Biochemist: A tryptophan sits on one strand of our target, a DUF6968 domain-containing protein from Nocardia, in a site that also includes loop and helix residues.

The target sequence is MTEPLIDFKRDVGPFGDPVATRELTSEVHGGPVIVAVGKPRPHPSLERTWFCPWRIEGIEDQPISGSPGVGIDGWQALDAAMEIAGAALQGSGHPVNFHGGPPGIRGMSSD

The starting nanobody is QVQLQESGGGLVQPGGSLRLSCAASGTGFSQKDMGWYRQAPGKERELVASILSRGWLVYAESVEGRFTISRDNVKNTLYLQMNSLKPEDTAMYYCRDIDTNSWGQGTQVTVSS

Predicted starting complex, target first:
């Protein structure tokens, strides 16, 4: 079993309003790809457990999300969420740029 | 060369559940990005869920909270648990090894009364 023991998608809830976004350009369709992180939140019952949701739109017909960033506080959870969003973007195989240059997204395996 | 074989599709009523399986042959299964995709008639193939090599899960917004992707690295099998199924979930579901861009032949899921 490679899944976490905690059901993060059930325990975290919906994305809500974004705290920060980065708008990238798709090299497939030329339009926007928006990578966003939401508000870090403490787990309702577990101590030292914070979640931070993420969301990407513009690489599929509908937005994608998934495993939240996890940390002992909101700072660490947010940092982890940015890394997971980058890994999800990289794993999608959808080529993007930021103003014609590298995406600059944490968690993508290029440098 | 990776070969992928899906199973578990079928006809189910709205609100019902199905569990899809994808048996993978070849090596390196546990270290790959793997995913489930679906294609409804007349539409492009779309991502449903993926599991990244580091264990992080990704879902399309329309299935989040209802579907769960998982894998068994001992059996080299990828799963998709589909709950609260809706007619719009009707499609051919495909397993994909994202790293090698390898696809299975698909398994049909039909949600209808």

How do they meet?

Structural biologist: All structures and effects on binding here are computed, not measured. Numbering runs sequentially along each chain, without an antibody scheme. The binder's CDR2 and adjoining framework lie along the target's loop from Glu60 to Ser67, also reaching its Trp54 and the helix bearing Glu83, Ile84, Ala87 and Ala88.

Biochemist: In CDR2, the binder's Tyr59 makes a backbone-to-backbone hydrogen bond with target Ser65. Would tyrosine 59 to leucine make the binder better?

Structural biologist: Probably not; predicted binding looks unchanged. Leucine keeps that bond, which presumably needs no particular side chain. The starting design remains the current lead.

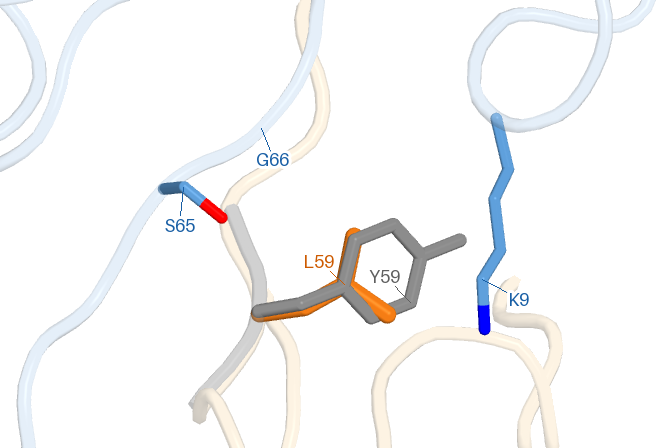
Tyrosine 59 to leucine near target Lys9, Ser65 and Gly66, with the old side chain gray, the new one orange and target residues blue. These views use one predicted model apiece and draw its polar contacts as dashes; some don't hold up in repeat predictions, and the text doesn't count them.

Biochemist: The binder's Arg54, also in CDR2, forms a salt bridge with target Glu83. Is binding preserved with arginine 54 to asparagine?

Structural biologist: No, it is predicted to fall sharply. No reliable pose emerges. Asparagine is shorter and neutral, so losing the charge pair is the likely cause.

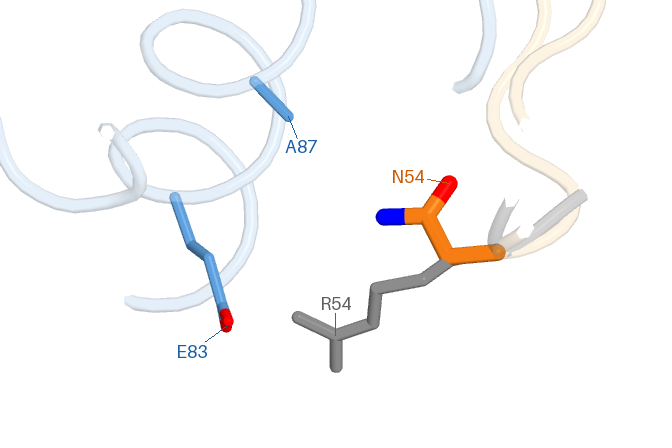
Arginine 54 to asparagine, overlaid on the earlier pose, with target Glu83 and Ala87.

Biochemist: Asp33 in CDR1 just grazes target Gly91. How does aspartate 33 to asparagine compare with the current lead?

Structural biologist: It outperforms the lead in predicted affinity and takes its place. Asn33 still only grazes Gly91, so contacts don't explain the gain. Shedding a negative charge may help at a site with several acidic residues.

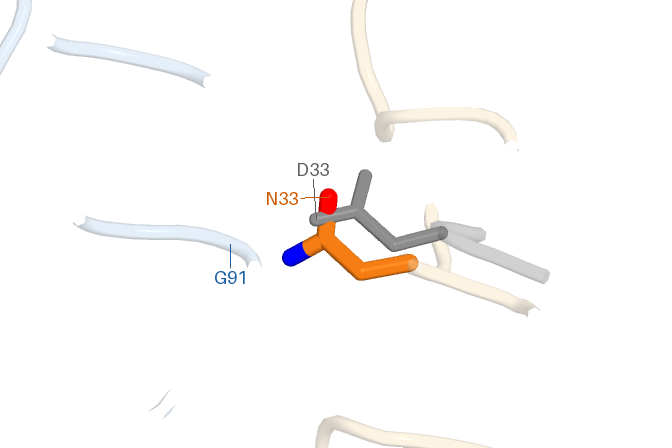
Aspartate 33 to asparagine beside target Gly91.

Biochemist: Trp56 in CDR2 rests against the target's Ser67, Glu83, Ile84 and Ala87. Is tryptophan 56 to tyrosine worth it?

Structural biologist: Probably not; a large drop in binding is predicted. The binder has no dependable placement. Tryptophan's double ring spans the target's loop and helix, and a single ring may cover too little.

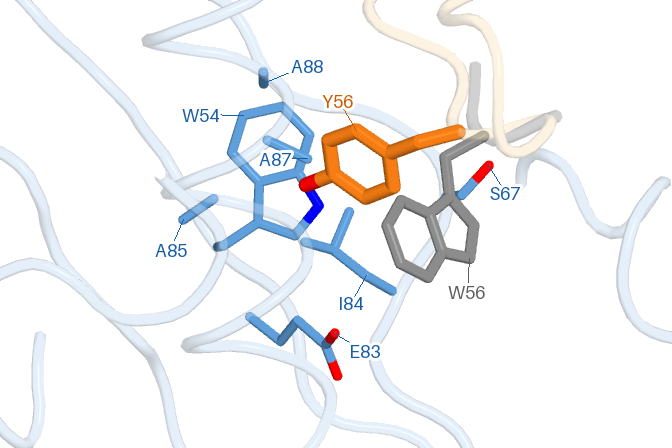
Tryptophan 56 to tyrosine, overlaid on the earlier pose, with target Ser67, Glu83, Ile84 and Ala87.

Biochemist: Would you expect tryptophan 56 to glutamate, amid those same neighbours, to destabilise the complex?

Structural biologist: Yes, it is likely much less stable. The pose is again uncertain. Glutamate gives up the broad ring surface and would put a negative charge near target Glu83, both plausible penalties.

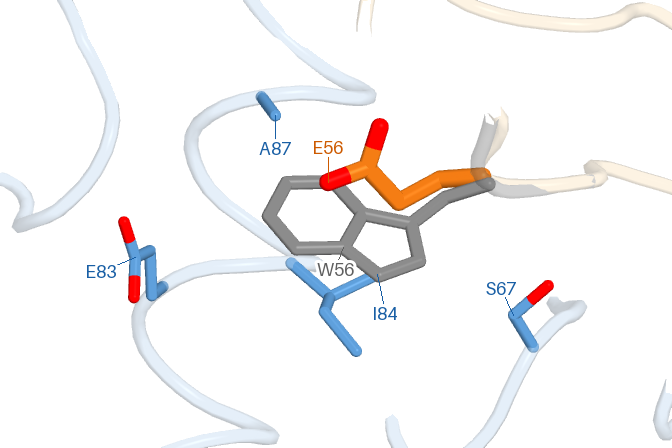
Tryptophan 56 to glutamate, overlaid on the earlier pose, with target Ser67, Glu83, Ile84 and Ala87.

Biochemist: Back at the salt bridge to target Glu83, would arginine 54 to glycine improve the binder?

Structural biologist: Probably not; it looks far worse, with no convincing pose. Glycine offers neither charge nor reach, and may also loosen CDR2.

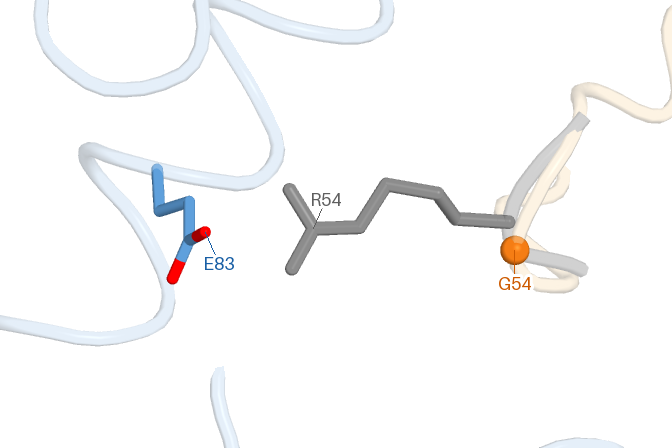
Arginine 54 to glycine, overlaid on the earlier pose, with target Glu83.

Biochemist: Take arginine 54 to tyrosine together with tyrosine 59 to histidine. The old residues supply the salt bridge to target Glu83 and the backbone bond to Ser65. Is binding preserved?

Structural biologist: No, predicted binding is reduced, and the lead stays. Tyr54 finds no lasting contact, while His59 keeps the backbone bond and adds another hydrogen bond to Ser65. Elsewhere, the binder's Leu52 loses target Ala88, and its Glu64 loses a hydrogen bond to Ser65. The missing salt bridge plausibly contributes, but the two replacements can't be separated.

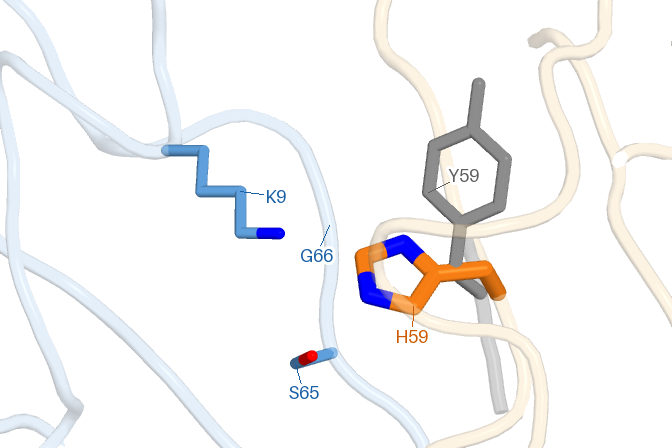
Tyrosine 59 to histidine near target Lys9, Ser65 and Gly66.

Biochemist: Asn33 brushes target Gly91, and Val58 in CDR2 nestles against target Trp54 and Ile64. How does asparagine 33 to tyrosine, with valine 58 to threonine, compare with the lead?

Structural biologist: It falls far short in predicted affinity. No trustworthy pose is found. Tyrosine adds bulk and threonine brings polarity to a greasy contact; this variant alone can't tell us which matters.

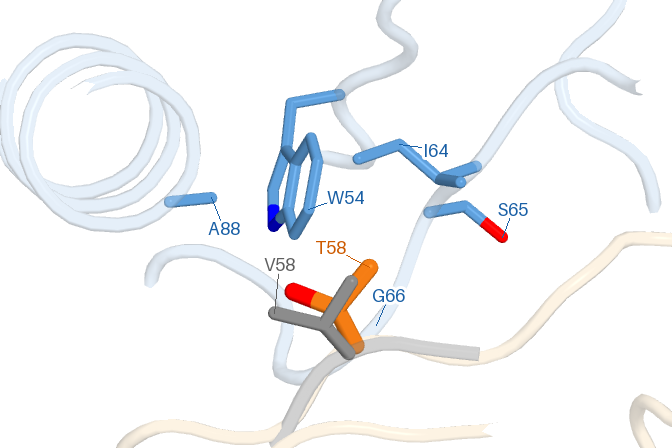
Valine 58 to threonine, overlaid on the earlier pose, with target Trp54 and Ile64.

Biochemist: Leu52 in CDR2 lies against the target helix at Ala87 and Ala88. Is leucine 52 to valine worthwhile?

Structural biologist: Probably not; binding is predicted to drop steeply, and the placement becomes unreliable. Alanines protrude very little, so the binder has to supply the reach, and valine may be too short.

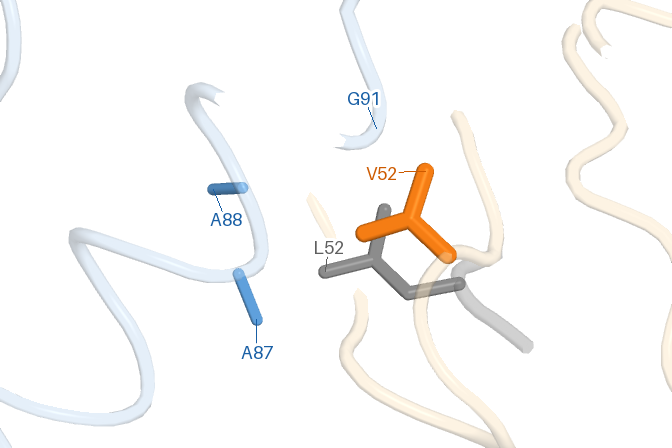
Leucine 52 to valine, overlaid on the earlier pose, with target Ala87, Ala88 and Gly91.

Biochemist: Would valine 58 to tryptophan, at the contact with target Trp54 and Ile64, destabilise the complex?

Structural biologist: Yes, probably severely. The prediction settles on no clear pose. Tryptophan is hydrophobic too, but likely too big for the space valine occupies.

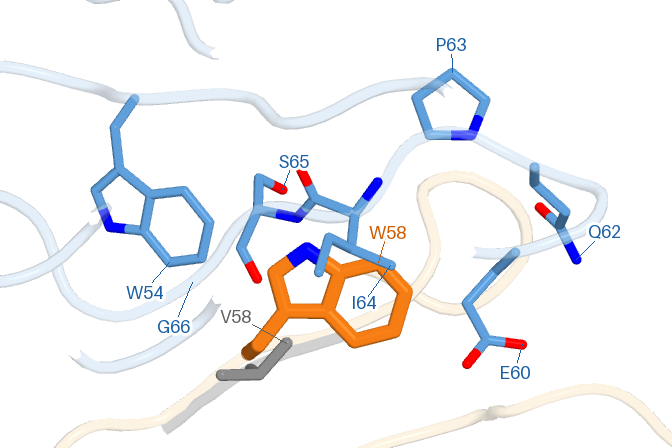
Valine 58 to tryptophan, overlaid on the earlier pose, with target Trp54, Ile64 and nearby loop residues.

Biochemist: Would leucine 52 to alanine, facing target Ala87 and Ala88, make a better binder?

Structural biologist: Probably not; it looks much worse, and no firm pose appears. A lone methyl group would presumably leave a gap against the helix.

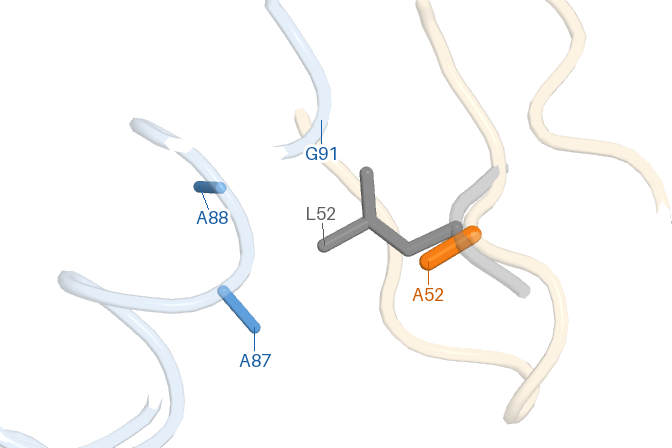
Leucine 52 to alanine, overlaid on the earlier pose, with target Ala87, Ala88 and Gly91.

Biochemist: Is binding preserved with valine 58 to threonine on its own, next to target Trp54 and Ile64?

Structural biologist: No, the predicted loss is large, and the pose is unresolved. Threonine nearly matches valine's shape but swaps a methyl for a hydroxyl, which is probably costly to bury here. This replacement could account for the earlier paired loss, leaving the effect of Tyr33 unknown.

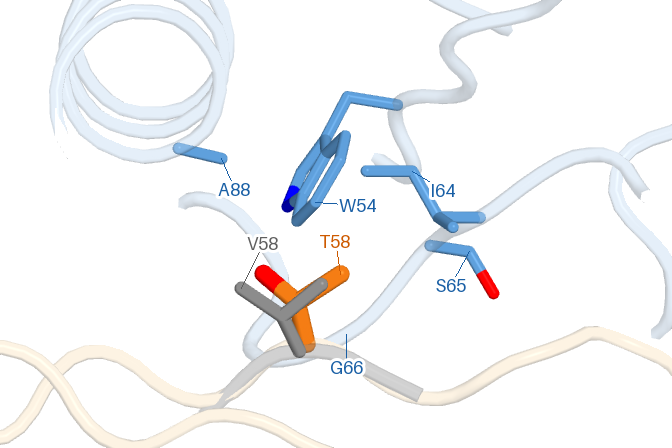
Valine 58 to threonine, overlaid on the earlier pose, with target Trp54 and Ile64.

Biochemist: Tyr59 has its backbone bond to target Ser65, while Asp99 in CDR3 has no consistent target contact. How does tyrosine 59 to phenylalanine, with aspartate 99 to threonine, compare?

Structural biologist: It beats the current lead in predicted affinity, and both replacements carry forward. Phe59 keeps the backbone bond, and both it and the binder's Leu57 now lean on target Phe8. Thr99 still makes no lasting contact. Extra hydrophobic packing or one less negative charge could help, but neither replacement can be credited alone.

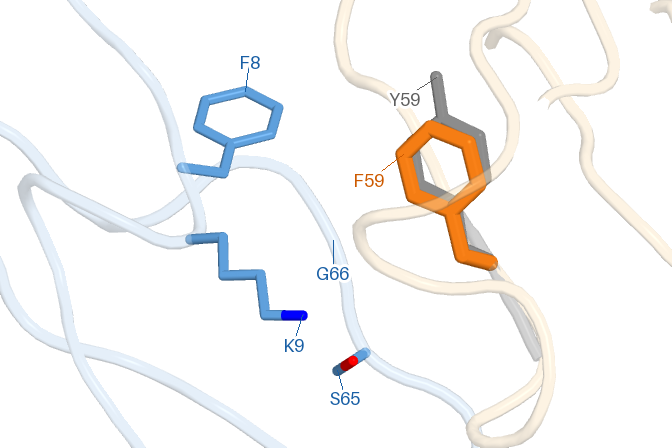
Tyrosine 59 to phenylalanine near target Phe8, Lys9, Ser65 and Gly66.

Biochemist: Ile98 in CDR3 only skims target Gly91. Is isoleucine 98 to leucine worth making?

Structural biologist: Not for binding; essentially no change is expected, so the lead stands. Leucine lightly touches Gly91 and Ser92, apparently too little to matter.

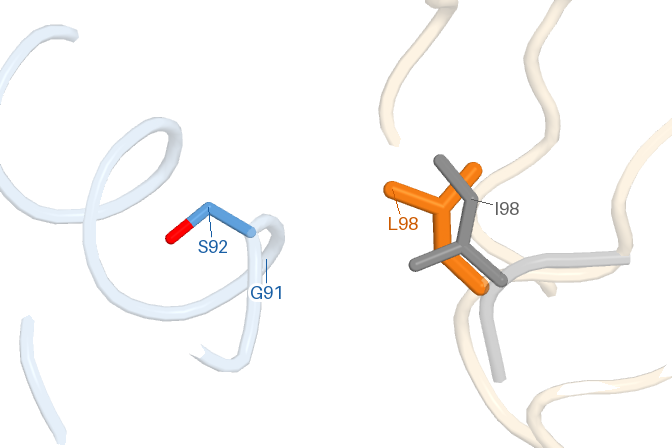
Isoleucine 98 to leucine beside target Gly91 and Ser92.

Biochemist: Would you expect leucine 52 to proline, where the binder meets target Ala87 and Ala88, to destabilise the complex?

Structural biologist: Yes, a major destabilisation is likely. There is no credible pose. Proline lacks leucine's reach and constrains the backbone, which may distort CDR2.

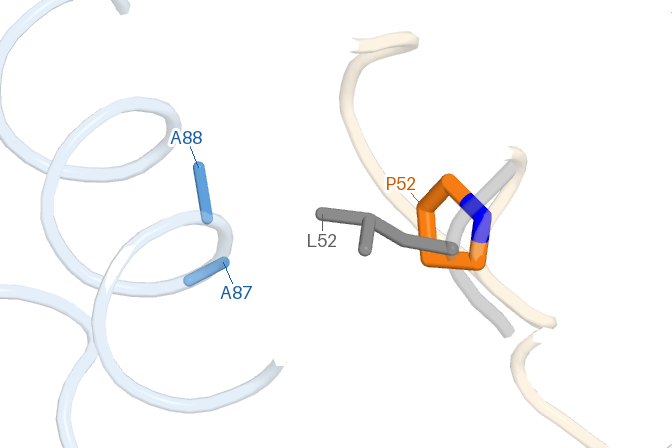
Leucine 52 to proline, overlaid on the earlier pose, with target Ala87 and Ala88.

Biochemist: Would valine 58 to tyrosine, against target Trp54 and Ile64, improve the binder?

Structural biologist: Probably not; it looks far worse, with no reliable placement. Together with threonine and tryptophan, this suggests the position needs something both compact and nonpolar.

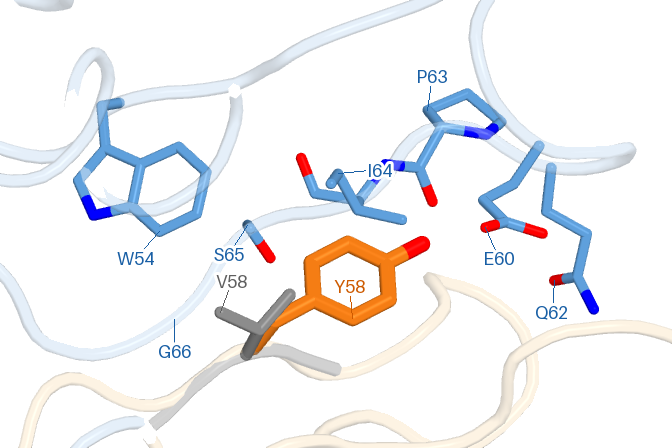
Valine 58 to tyrosine, overlaid on the earlier pose, with target Trp54, Ile64 and nearby loop residues.

Biochemist: Is binding preserved when the residue packed against target Ala87 and Ala88 changes by leucine 52 to tyrosine?

Structural biologist: No, it is predicted to be greatly reduced. Tyrosine makes only glancing contact with Ala87, Ala88 and Gly91. Since smaller residues also lose, the helix seems to favor leucine's particular length and shape.

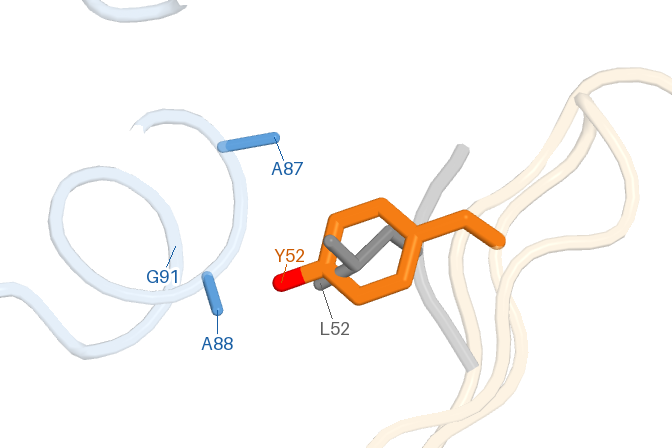
Leucine 52 to tyrosine beside target Ala87, Ala88 and Gly91.

Biochemist: Ile98 still has just its faint contact with target Gly91. How does isoleucine 98 to arginine compare with the current lead?

Structural biologist: It comes out ahead in predicted affinity and becomes the lead. Arg98 hydrogen-bonds to the backbone of Gly91, as the binder's Asn33 now does too. The binder's Glu46 packs against target Asp61, while Leu57 and Phe59 lose their contacts with target Phe8. Arginine's long, hydrogen-donating side chain probably reaches a backbone oxygen that isoleucine and leucine cannot bond with, and its charge may suit the acidic site.

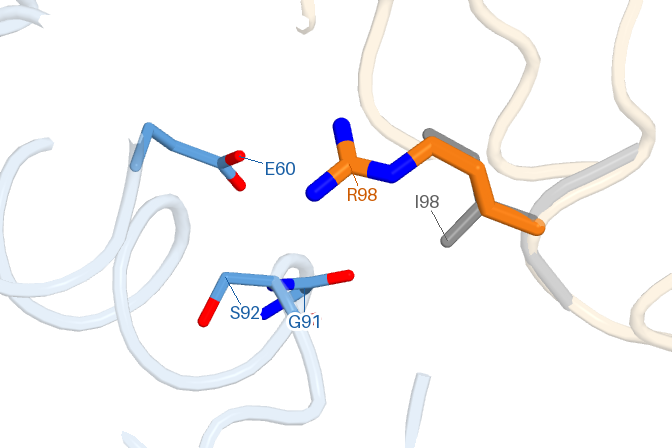
Isoleucine 98 to arginine near target Glu60, Gly91 and Ser92.

Biochemist: Which design is best overall?

Structural biologist: That one, carrying Asn33, Phe59, Arg98 and Thr99. It is predicted to bind far better than the starting nanobody, with a confidently modelled interface.

Its sequence is QVQLQESGGGLVQPGGSLRLSCAASGTGFSQKNMGWYRQAPGKERELVASILSRGWLVFAESVEGRFTISRDNVKNTLYLQMNSLKPEDTAMYYCRDRTTNSWGQGTQVTVSS

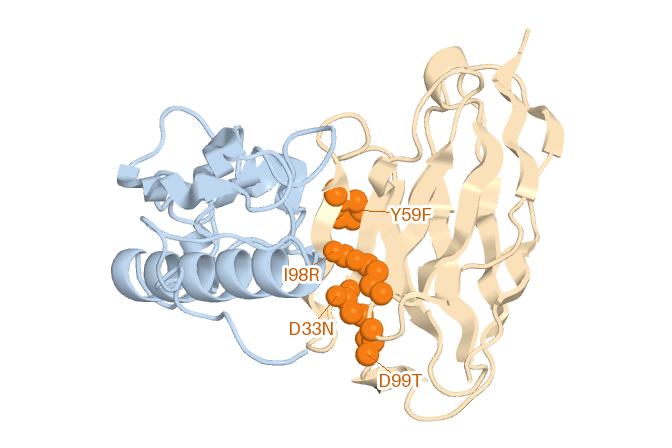
The final complex, with the target pale blue, the binder pale orange and side chains that differ from the start as orange spheres.

Biochemist: So what does this target want from a binder?

Structural biologist: The predictions favor keeping the CDR2 core: Leu52 against the target's Ala87 and Ala88, positively charged Arg54 at its Glu83, broad Trp56 across its loop and helix, and compact, nonpolar Val58 against its Trp54 and Ile64. Binder positions 57, 59 and 61 pair backbone to backbone with target Ser67, Ser65 and Pro63, and position 59 accepts more than one side chain. The binder's Glu61 also forms a salt bridge with target Arg55, though no variant tests it.

At the edge, the predictions favor hydrogen-bond donors at binder positions 33 and 98, facing the backbone of target Gly91. Each gain also makes the binder's net charge more positive, a suggestive trend rather than an established cause. They argue against resizing the residue at 52, removing the charge at 54, shrinking the ring or placing an acid at 56, and adding bulk or polarity at 58.